# Design review of a minibinder against a Corynebacterium protein-tyrosine-phosphatase

Target, protein-tyrosine-phosphatase from Corynebacterium: MTLKILTVCTGNICRSPYIEYRLAHAAAAAGLEVQVDSAGTQATNGTPYHPHTLSLLEKQGIDASQGSSRYLTAAIARDYDLIIAAAEDHIPAIARTAPAAWRSCITLRHLASLNPEEIRPGTPIMGQAETKRVAQNASAGSFSISDPIGQPLAAFETMAASVDAALPHALRVIEKLAAEE

Starting binder: DDDEEIEEALERFLRRVRRRRRRAGASVSADGLLTPEETRELILIMAEAARAGSAKLLEERLERFFERIQ

Folding the sequences together gives this model.
């Protein structure tokens, strides 16, 4: 019934919190029953989200100020139906940390590139023919969102624009994944 | 079942890549094991294996891939 989504980046203070909150907000506006959380492959538990990330979310009317980072574990990953990574290099990191979750992983931009009419409900995203077809036809690196950590606000704005551009189509794909057969 | 075999094959492959990186003197982090091109190839292998449900196919493709990148 409710699709459980985990967003993942390295630190869980920049990219994955932005994806998490924007996706939850957009899904609620679309009337989709999803639960969205986040974690990081190298996160330190309890770190507040980056001030630039919080500021960009606030401009969208979203208050994430009470959120904090958490370290990705196999136990955490096991609770989710779909794992949306910020960059492709997170996928092997997730598979190493949580081997049982690898079928559920995809990057946001890869997900947003799929044709929703080719998506089968109830089938893990990695095993769908459309997932492979799209990746075969895309340039290496084209599905990754750059890490803005340590860079000026403009890098965070680029990260946010990439997420925001992907969200409408990613949501249409998520709707198909969540459909009951 | 095949799911456990596939998980074991991926874990073994990633462990071997990490050992290769350490022997070459590279700093090893979970997010930096592979180049963008190698990462895409791994994702394609994973997608093919997930579609096929075949631990044997996954193991064979990962072995050839590791030989190419070492």
């Amino acid at each position: 019934m409710t699709l459980k989504i985990l967003t993942v980046c390295t630190g869980n203070i920049c990219r994955s919190p932005y994806i998490e909150y924007r996706l939850a907000h957009a899904a609620a506006a679309a009337g989709l029953e999803v639960q969205v959380d986040s974690a990081g492959t190298q996160a330190t538990n309890g770190t507040p989200y980056h001030p630039h990330t919080l500021s960009l979310l606030e401009k969208q009317g979203i208050d994430a100020s009470q959120g904090s980072s958490r370290y990705l574990t196999a136990a955490i990953a096991r609770d989710y139906d779909l794992i949306i990574a910020a960059a492709e290099d997170h996928i092997p990191a997730i598979a190493r940390t949580a081997p049982a979750a690898w079928r559920s992983c995809i990057t946001l931009r890869h997900l947003a590139s799929l044709n929703p009419e080719e998506i089968r409900p109830g089938t893990p995203i990695m095993g769908q023919a459309e997932t492979k077809r799209v990746a075969q036809n895309a340039s290496a690196g084209s599905f990754s969102i750059s890490d803005p950590i340590g860079q000026p606000l403009a890098a965070f704005e680029t990260m946010a624009a990439s997420v925001d551009a992907a969200l409408p189509h990613a949501l249409r794909v998520i709707e198909k994944l969540a459909a009951e057969e | 079942d095949d799911d456990e075999e596939i998980e074991e094959a991926l874990e073994r492959f990633l462990r071997r890549v990490r050992r290769r990186r350490r022997r070459a003197g590279a700093s090893v982090s979970a997010d930096g094991l592979l180049t963008p091109e190698e990462t895409r190839e791994l994702i394609l292998i994973m997608a093919e294996a997930a579609r096929a449900g075949s631990a044997k196919l996954l193991e064979e493709r990962l072995e050839r891939f590791f030989e190419r990148i070492q």

Every structure and outcome here was predicted; none was measured.

## Helix 1, helix 2 and the connecting loop

The variant with L to E at position 10 was predicted to bind far less strongly than the starting design. In helix 1, the binder's L10 had rested against target W102, whereas the glutamate only grazed target H50. The pose shifted, and neighbouring binder residues lost contacts with target A100, W102 and R103. A charge probably could not replace this hydrophobic anchor.

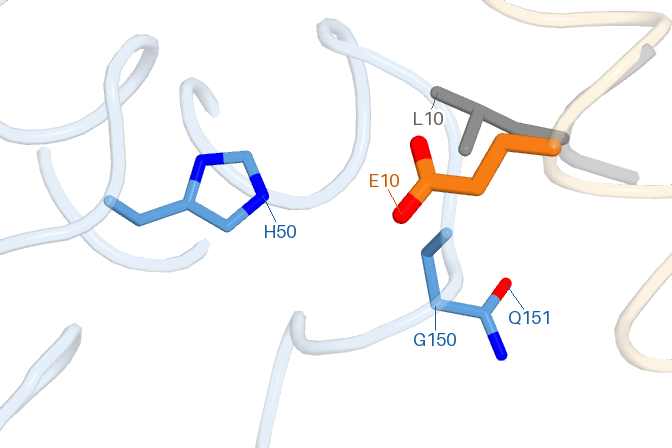
L to E at position 10 near target H50, G150 and Q151, with the old binder laid onto the new pose, the old side chain gray, the new one orange and target residues blue. The close-ups each come from a single predicted structure, whose polar contacts are dashed; the description keeps to bonds found in a majority of the models.

With A to N at position 47 and R to E at position 51, the incumbent was expected to be matched as a binder. On helix 2, N47 added target A129 and T131 to its contact with target M126. E51 removed a like-charge pairing with target K132 and hydrogen-bonded to target T131, but gave up target Q128 and A129. These exchanges may have cancelled out.

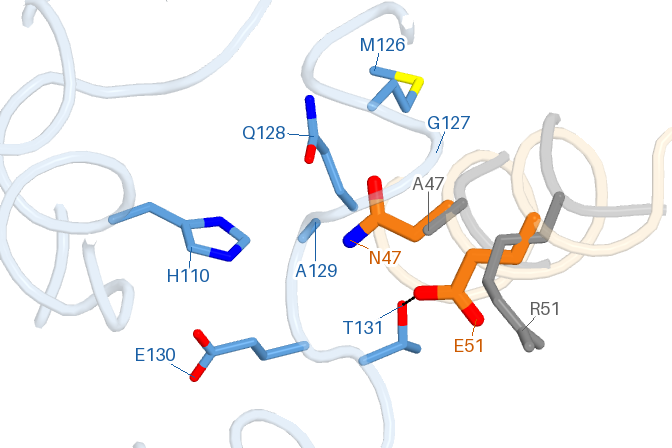
A to N at position 47 and R to E at position 51, with target H110 and M126 through T131.

The mutant with A to P at position 30 and L to F at position 42 was predicted to bind more avidly than the incumbent. In the loop, P30 settled against target Q42, while the larger F42 reached target A95 as well as P92. The binder's D31 also gained a hydrogen bond to target Q42. A stiffer loop or fuller hydrophobic packing could explain the gain, and both mutations were carried forward.

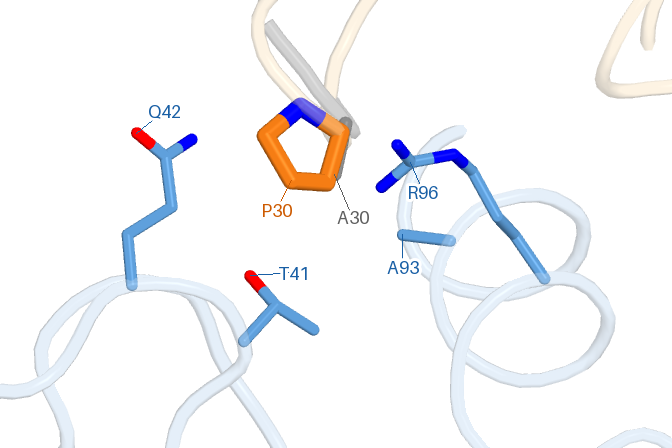
A to P at position 30, with target T41, Q42, A93 and R96.

## Around the target's W102 and M126

In the model, A to Y at position 50 seemed to weaken binding relative to the incumbent. The alanine had fitted against target W102 and M126. Tyrosine additionally reached target R103, P124 and G127, but the binder's M46 lost target I91. Despite its wider reach, the ring may have been too bulky for close helix packing.

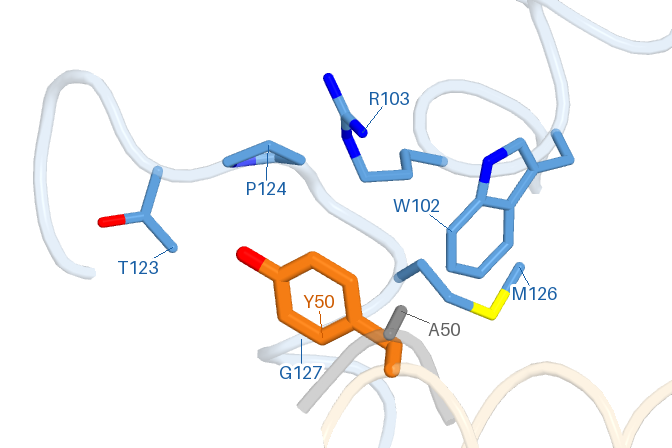
A to Y at position 50, with target W102, R103, P124, M126 and G127.

Adopting D to E at position 3 and S to N at position 54 would have left predicted binding level with the incumbent's. E3 kept the salt bridge to target R103 and added a hydrogen bond to target W102, without evident benefit. Neither residue at position 54 made a lasting target contact.

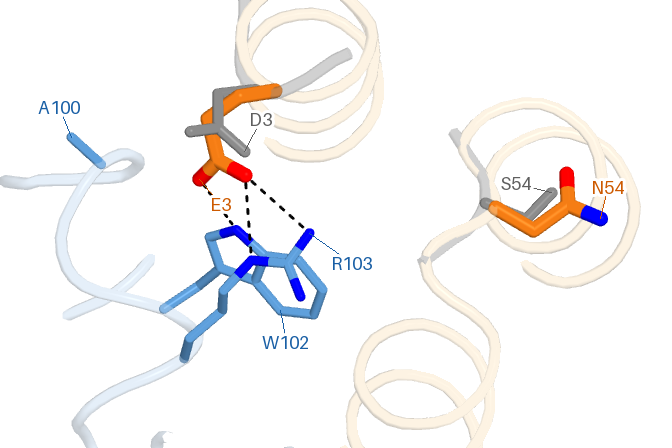
D to E at position 3 and S to N at position 54, with target A100, W102 and R103.

The mutant with A to Q at position 47 was expected to bind much as the incumbent did. Glutamine stayed against target M126 and exchanged target K132 for T131, suggesting room for a flexible polar side chain.

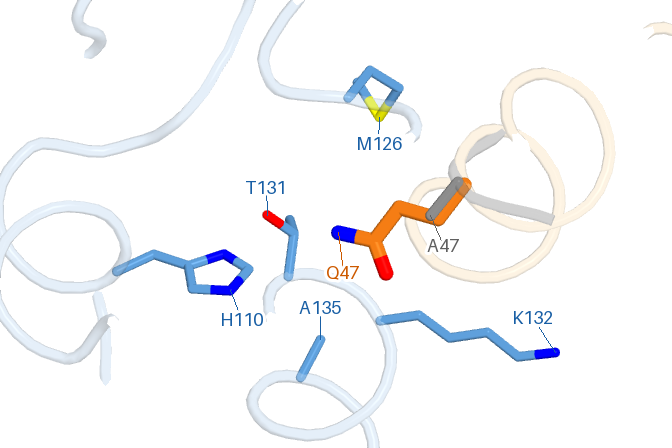
A to Q at position 47, with target H110, M126, T131, K132 and A135.

## The length of helix 2 and its neighbours

The variant with L to E at position 33 and T to L at position 39 was modelled as binding less strongly than the incumbent. Position 33 only brushed target R96 either way. L39 added target D89 to its contacts with target E88 and P92, while the binder's loop lost contacts with target T10, Q42 and P92. Leucine may have suited this acidic patch poorly, but neither mutation was tested alone.

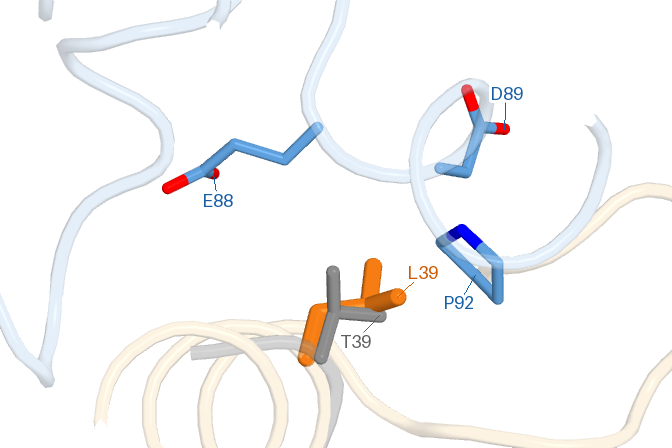
T to L at position 39, with target E88, D89 and P92.

With A to I at position 49, the incumbent would have been equalled in predicted affinity. Both side chains lay against target W102, so the extra bulk found no new partner. The binder's D31, F42 and M46 also lost contacts, at no evident cost.

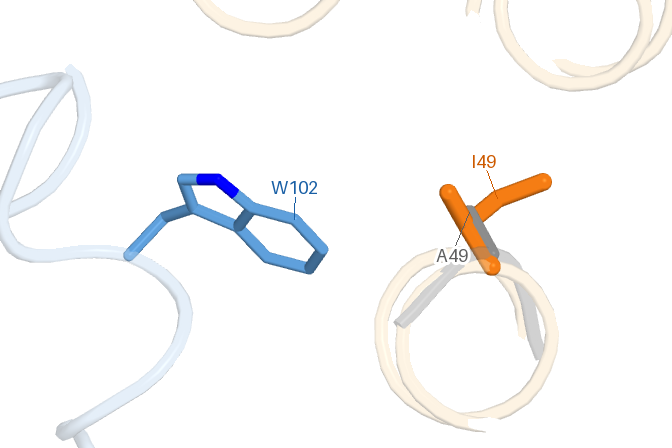
A to I at position 49, with target W102.

The mutant combining R to Y at position 40, F to Y at position 42, L to V at position 44 and A to I at position 47 was expected to bind about as avidly as the incumbent. Y40 surrendered the salt bridge to target E88 and the arginine's backbone hydrogen bonds, bonding instead to the backbone of target V134. Y42 lost target A95, and the shorter V44 scarcely reached the target. I47 lay against target M126, A129 and T131, so new contacts perhaps offset the losses.

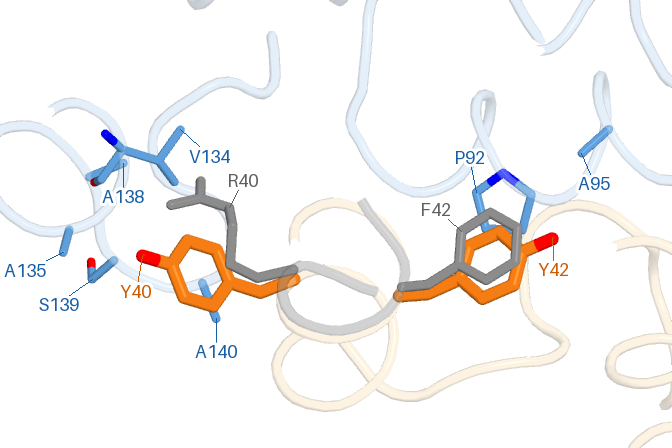
R to Y at position 40 and F to Y at position 42, with target P92, A95, V134, S139 and A140.

The variant with I to M at position 6, L to S at position 10, T to A at position 39 and I to Y at position 43 appeared, by computation, to bind less strongly than the incumbent. M6 retained target W102, and A39 traded target E88 for D89. Y43 reached beyond target I91 to hydrogen-bond with target H110 and the T107 backbone. S10, however, nearly lost target W102. That loss was a plausible cause, given the earlier glutamate result, but was not isolated.

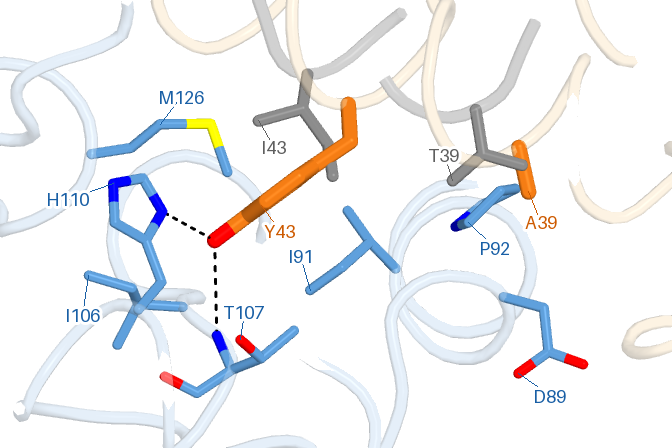
I to Y at position 43 and T to A at position 39, with target D89, I91, P92, T107 and H110.

Had A to F at position 47 gone ahead, the incumbent would have remained the better predicted binder. The ring added target H110, T131 and A135 to alanine's contacts, but the binder's R40 stopped packing against target A135 and its D31 lost the hydrogen bond to target Q42. Rigid bulk was perhaps harder to accommodate than glutamine had been.

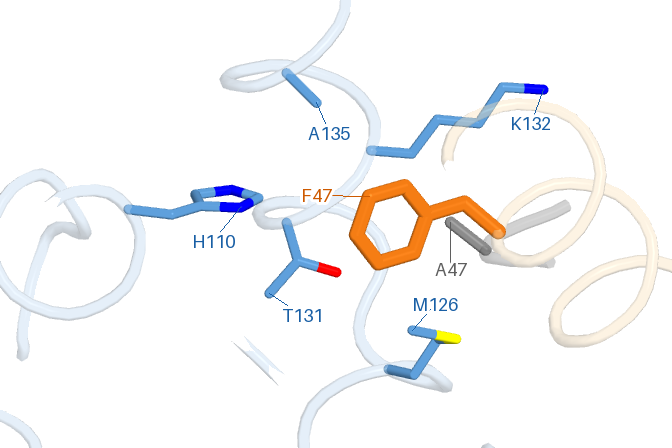
A to F at position 47, with target H110, M126, T131, K132 and A135.

The mutant with T to S at position 39 was predicted to bind more avidly than the incumbent, and replaced it. Serine touched target D89 as well as E88 and P92. Further along, the binder's L44 gained target T131 and V134, and its R51 hydrogen-bonded to the backbone of target A129, although its R40 lost contacts. Removing a methyl group may have let helix 2 settle differently.

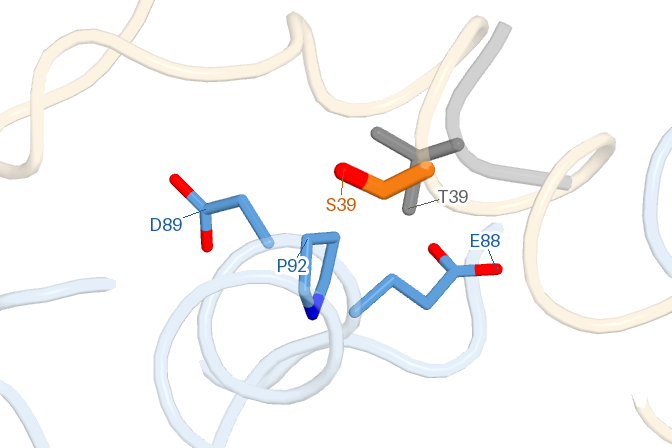
T to S at position 39, with target E88, D89 and P92.

The variant with S to T at position 29 and A to Q at position 47 seemed about equal to the incumbent in modelled affinity. T29 met target D89 as serine had. Where alanine now made only glancing contact, Q47 lay against target M126 and A129 and hydrogen-bonded to target T131. The contacts did not explain why this brought no gain.

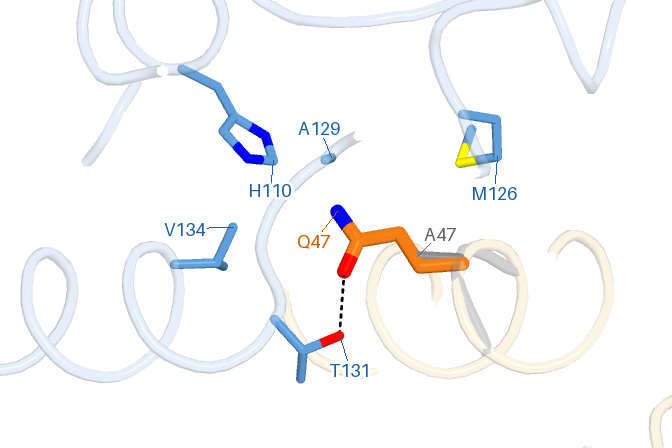
A to Q at position 47, with target H110, M126, A129, T131 and V134.

## The binder's N-terminal end and the face of helix 2

With D to M at position 3 and E to D at position 7, the incumbent was expected to stay the better binder. M3 exchanged the salt bridge to target R103 for packing and a backbone hydrogen bond. D7 took over that bridge and bonded to target W102, but left target P99 and A100. Relocating the charge pair apparently did not repay these losses.

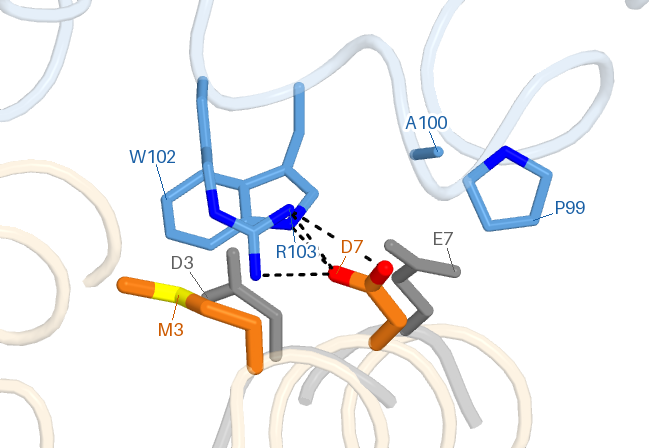
D to M at position 3 and E to D at position 7, with target P99, A100, W102 and R103.

The mutant with I to S at position 6, L to F at position 14, A to R at position 26 and A to Q at position 47 was predicted to bind more avidly than the incumbent. All four mutations were carried forward. S6 still touched target W102, F14 covered target P92, A95 and R96 as leucine had, and position 26 remained without a stable contact. Q47 met target M126 and A129, though it had brought no gain before. The binder's L10 gained target P99, and its L58, in helix 3, gained target W102. The smaller S6 or broader F14 may have reseated the helices, but neither could be credited alone.

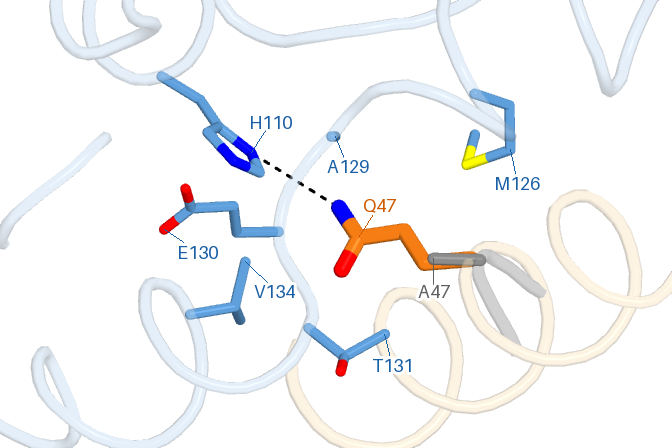
A to Q at position 47, with target H110, M126, A129, E130, T131 and V134.

The variant with S to T at position 39 seemed, in prediction, to bind about as strongly as the incumbent. Threonine kept target P92 and regained target E88, which the binder's I43 lost. Serine's earlier advantage therefore probably depended on the surrounding sequence.

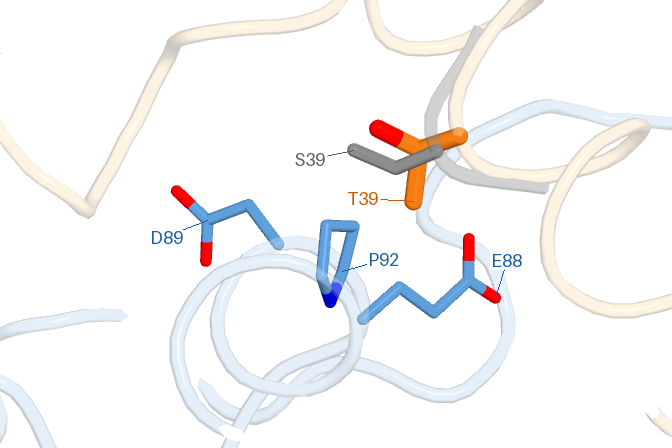
S to T at position 39, with target E88, D89 and P92.

Making Q to T at position 47 would have matched the incumbent's computed binding. The shorter side chain kept target A129 and swapped target M126 for T131, again suggesting a tolerant site.

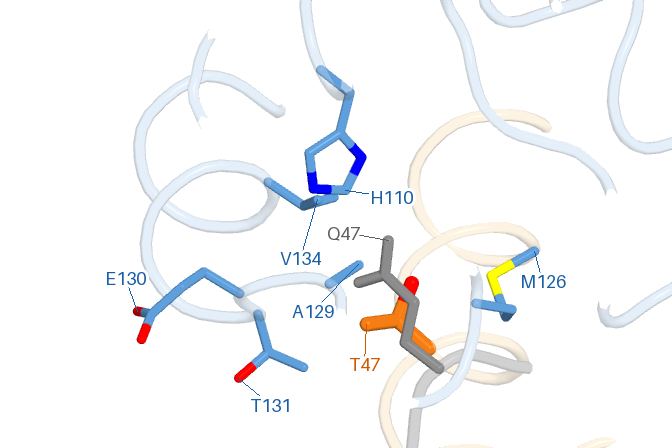
Q to T at position 47, with target H110, M126, A129 and T131.

## The whole interface

The best design was predicted to bind far more strongly than the start, from which it differed by carrying S6, F14, R26, P30, S39, F42 and Q47.

Final binder: DDDEESEEALERFFRRVRRRRRRAGRSVSPDGLLTPEESREFILIMQEAARAGSAKLLEERLERFFERIQ

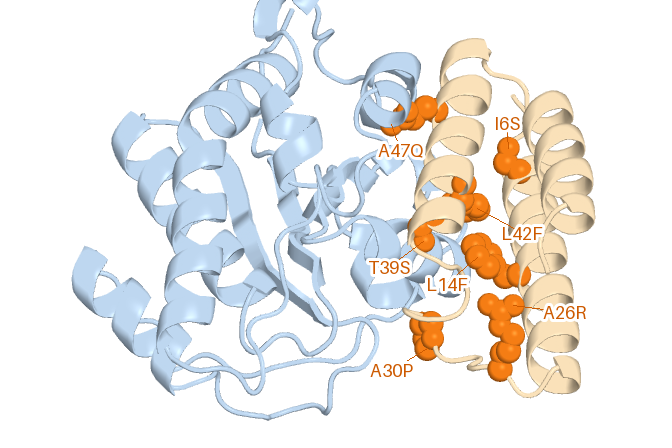
The final complex, with the target pale blue, the binder pale orange and side chains that differ from the start as orange spheres.

The predictions favored hydrophobic cover on two target patches. Around target W102 and M126, that meant binder L10, M46 and L58, with a small A50. Around target I91, P92 and A95, it meant binder F14, L34, F42 and I43, although both phenylalanines arrived alongside other mutations. Acidic binder residues flanked these patches: D3 paired with target R103, E7 lay against target P99 and A100, and D31, next to P30, hydrogen-bonded to target T10 and T41.

They also favored a small hydroxyl side chain at binder position 39, beside target E88 and D89, while position 47 accepted various small or medium residues. The clearest things to avoid were glutamate at position 10, phenylalanine at 47 and tyrosine at 50. Serine at 10, leucine at 39 and loss of the acid at 3 were suspect too, though tested only in combination.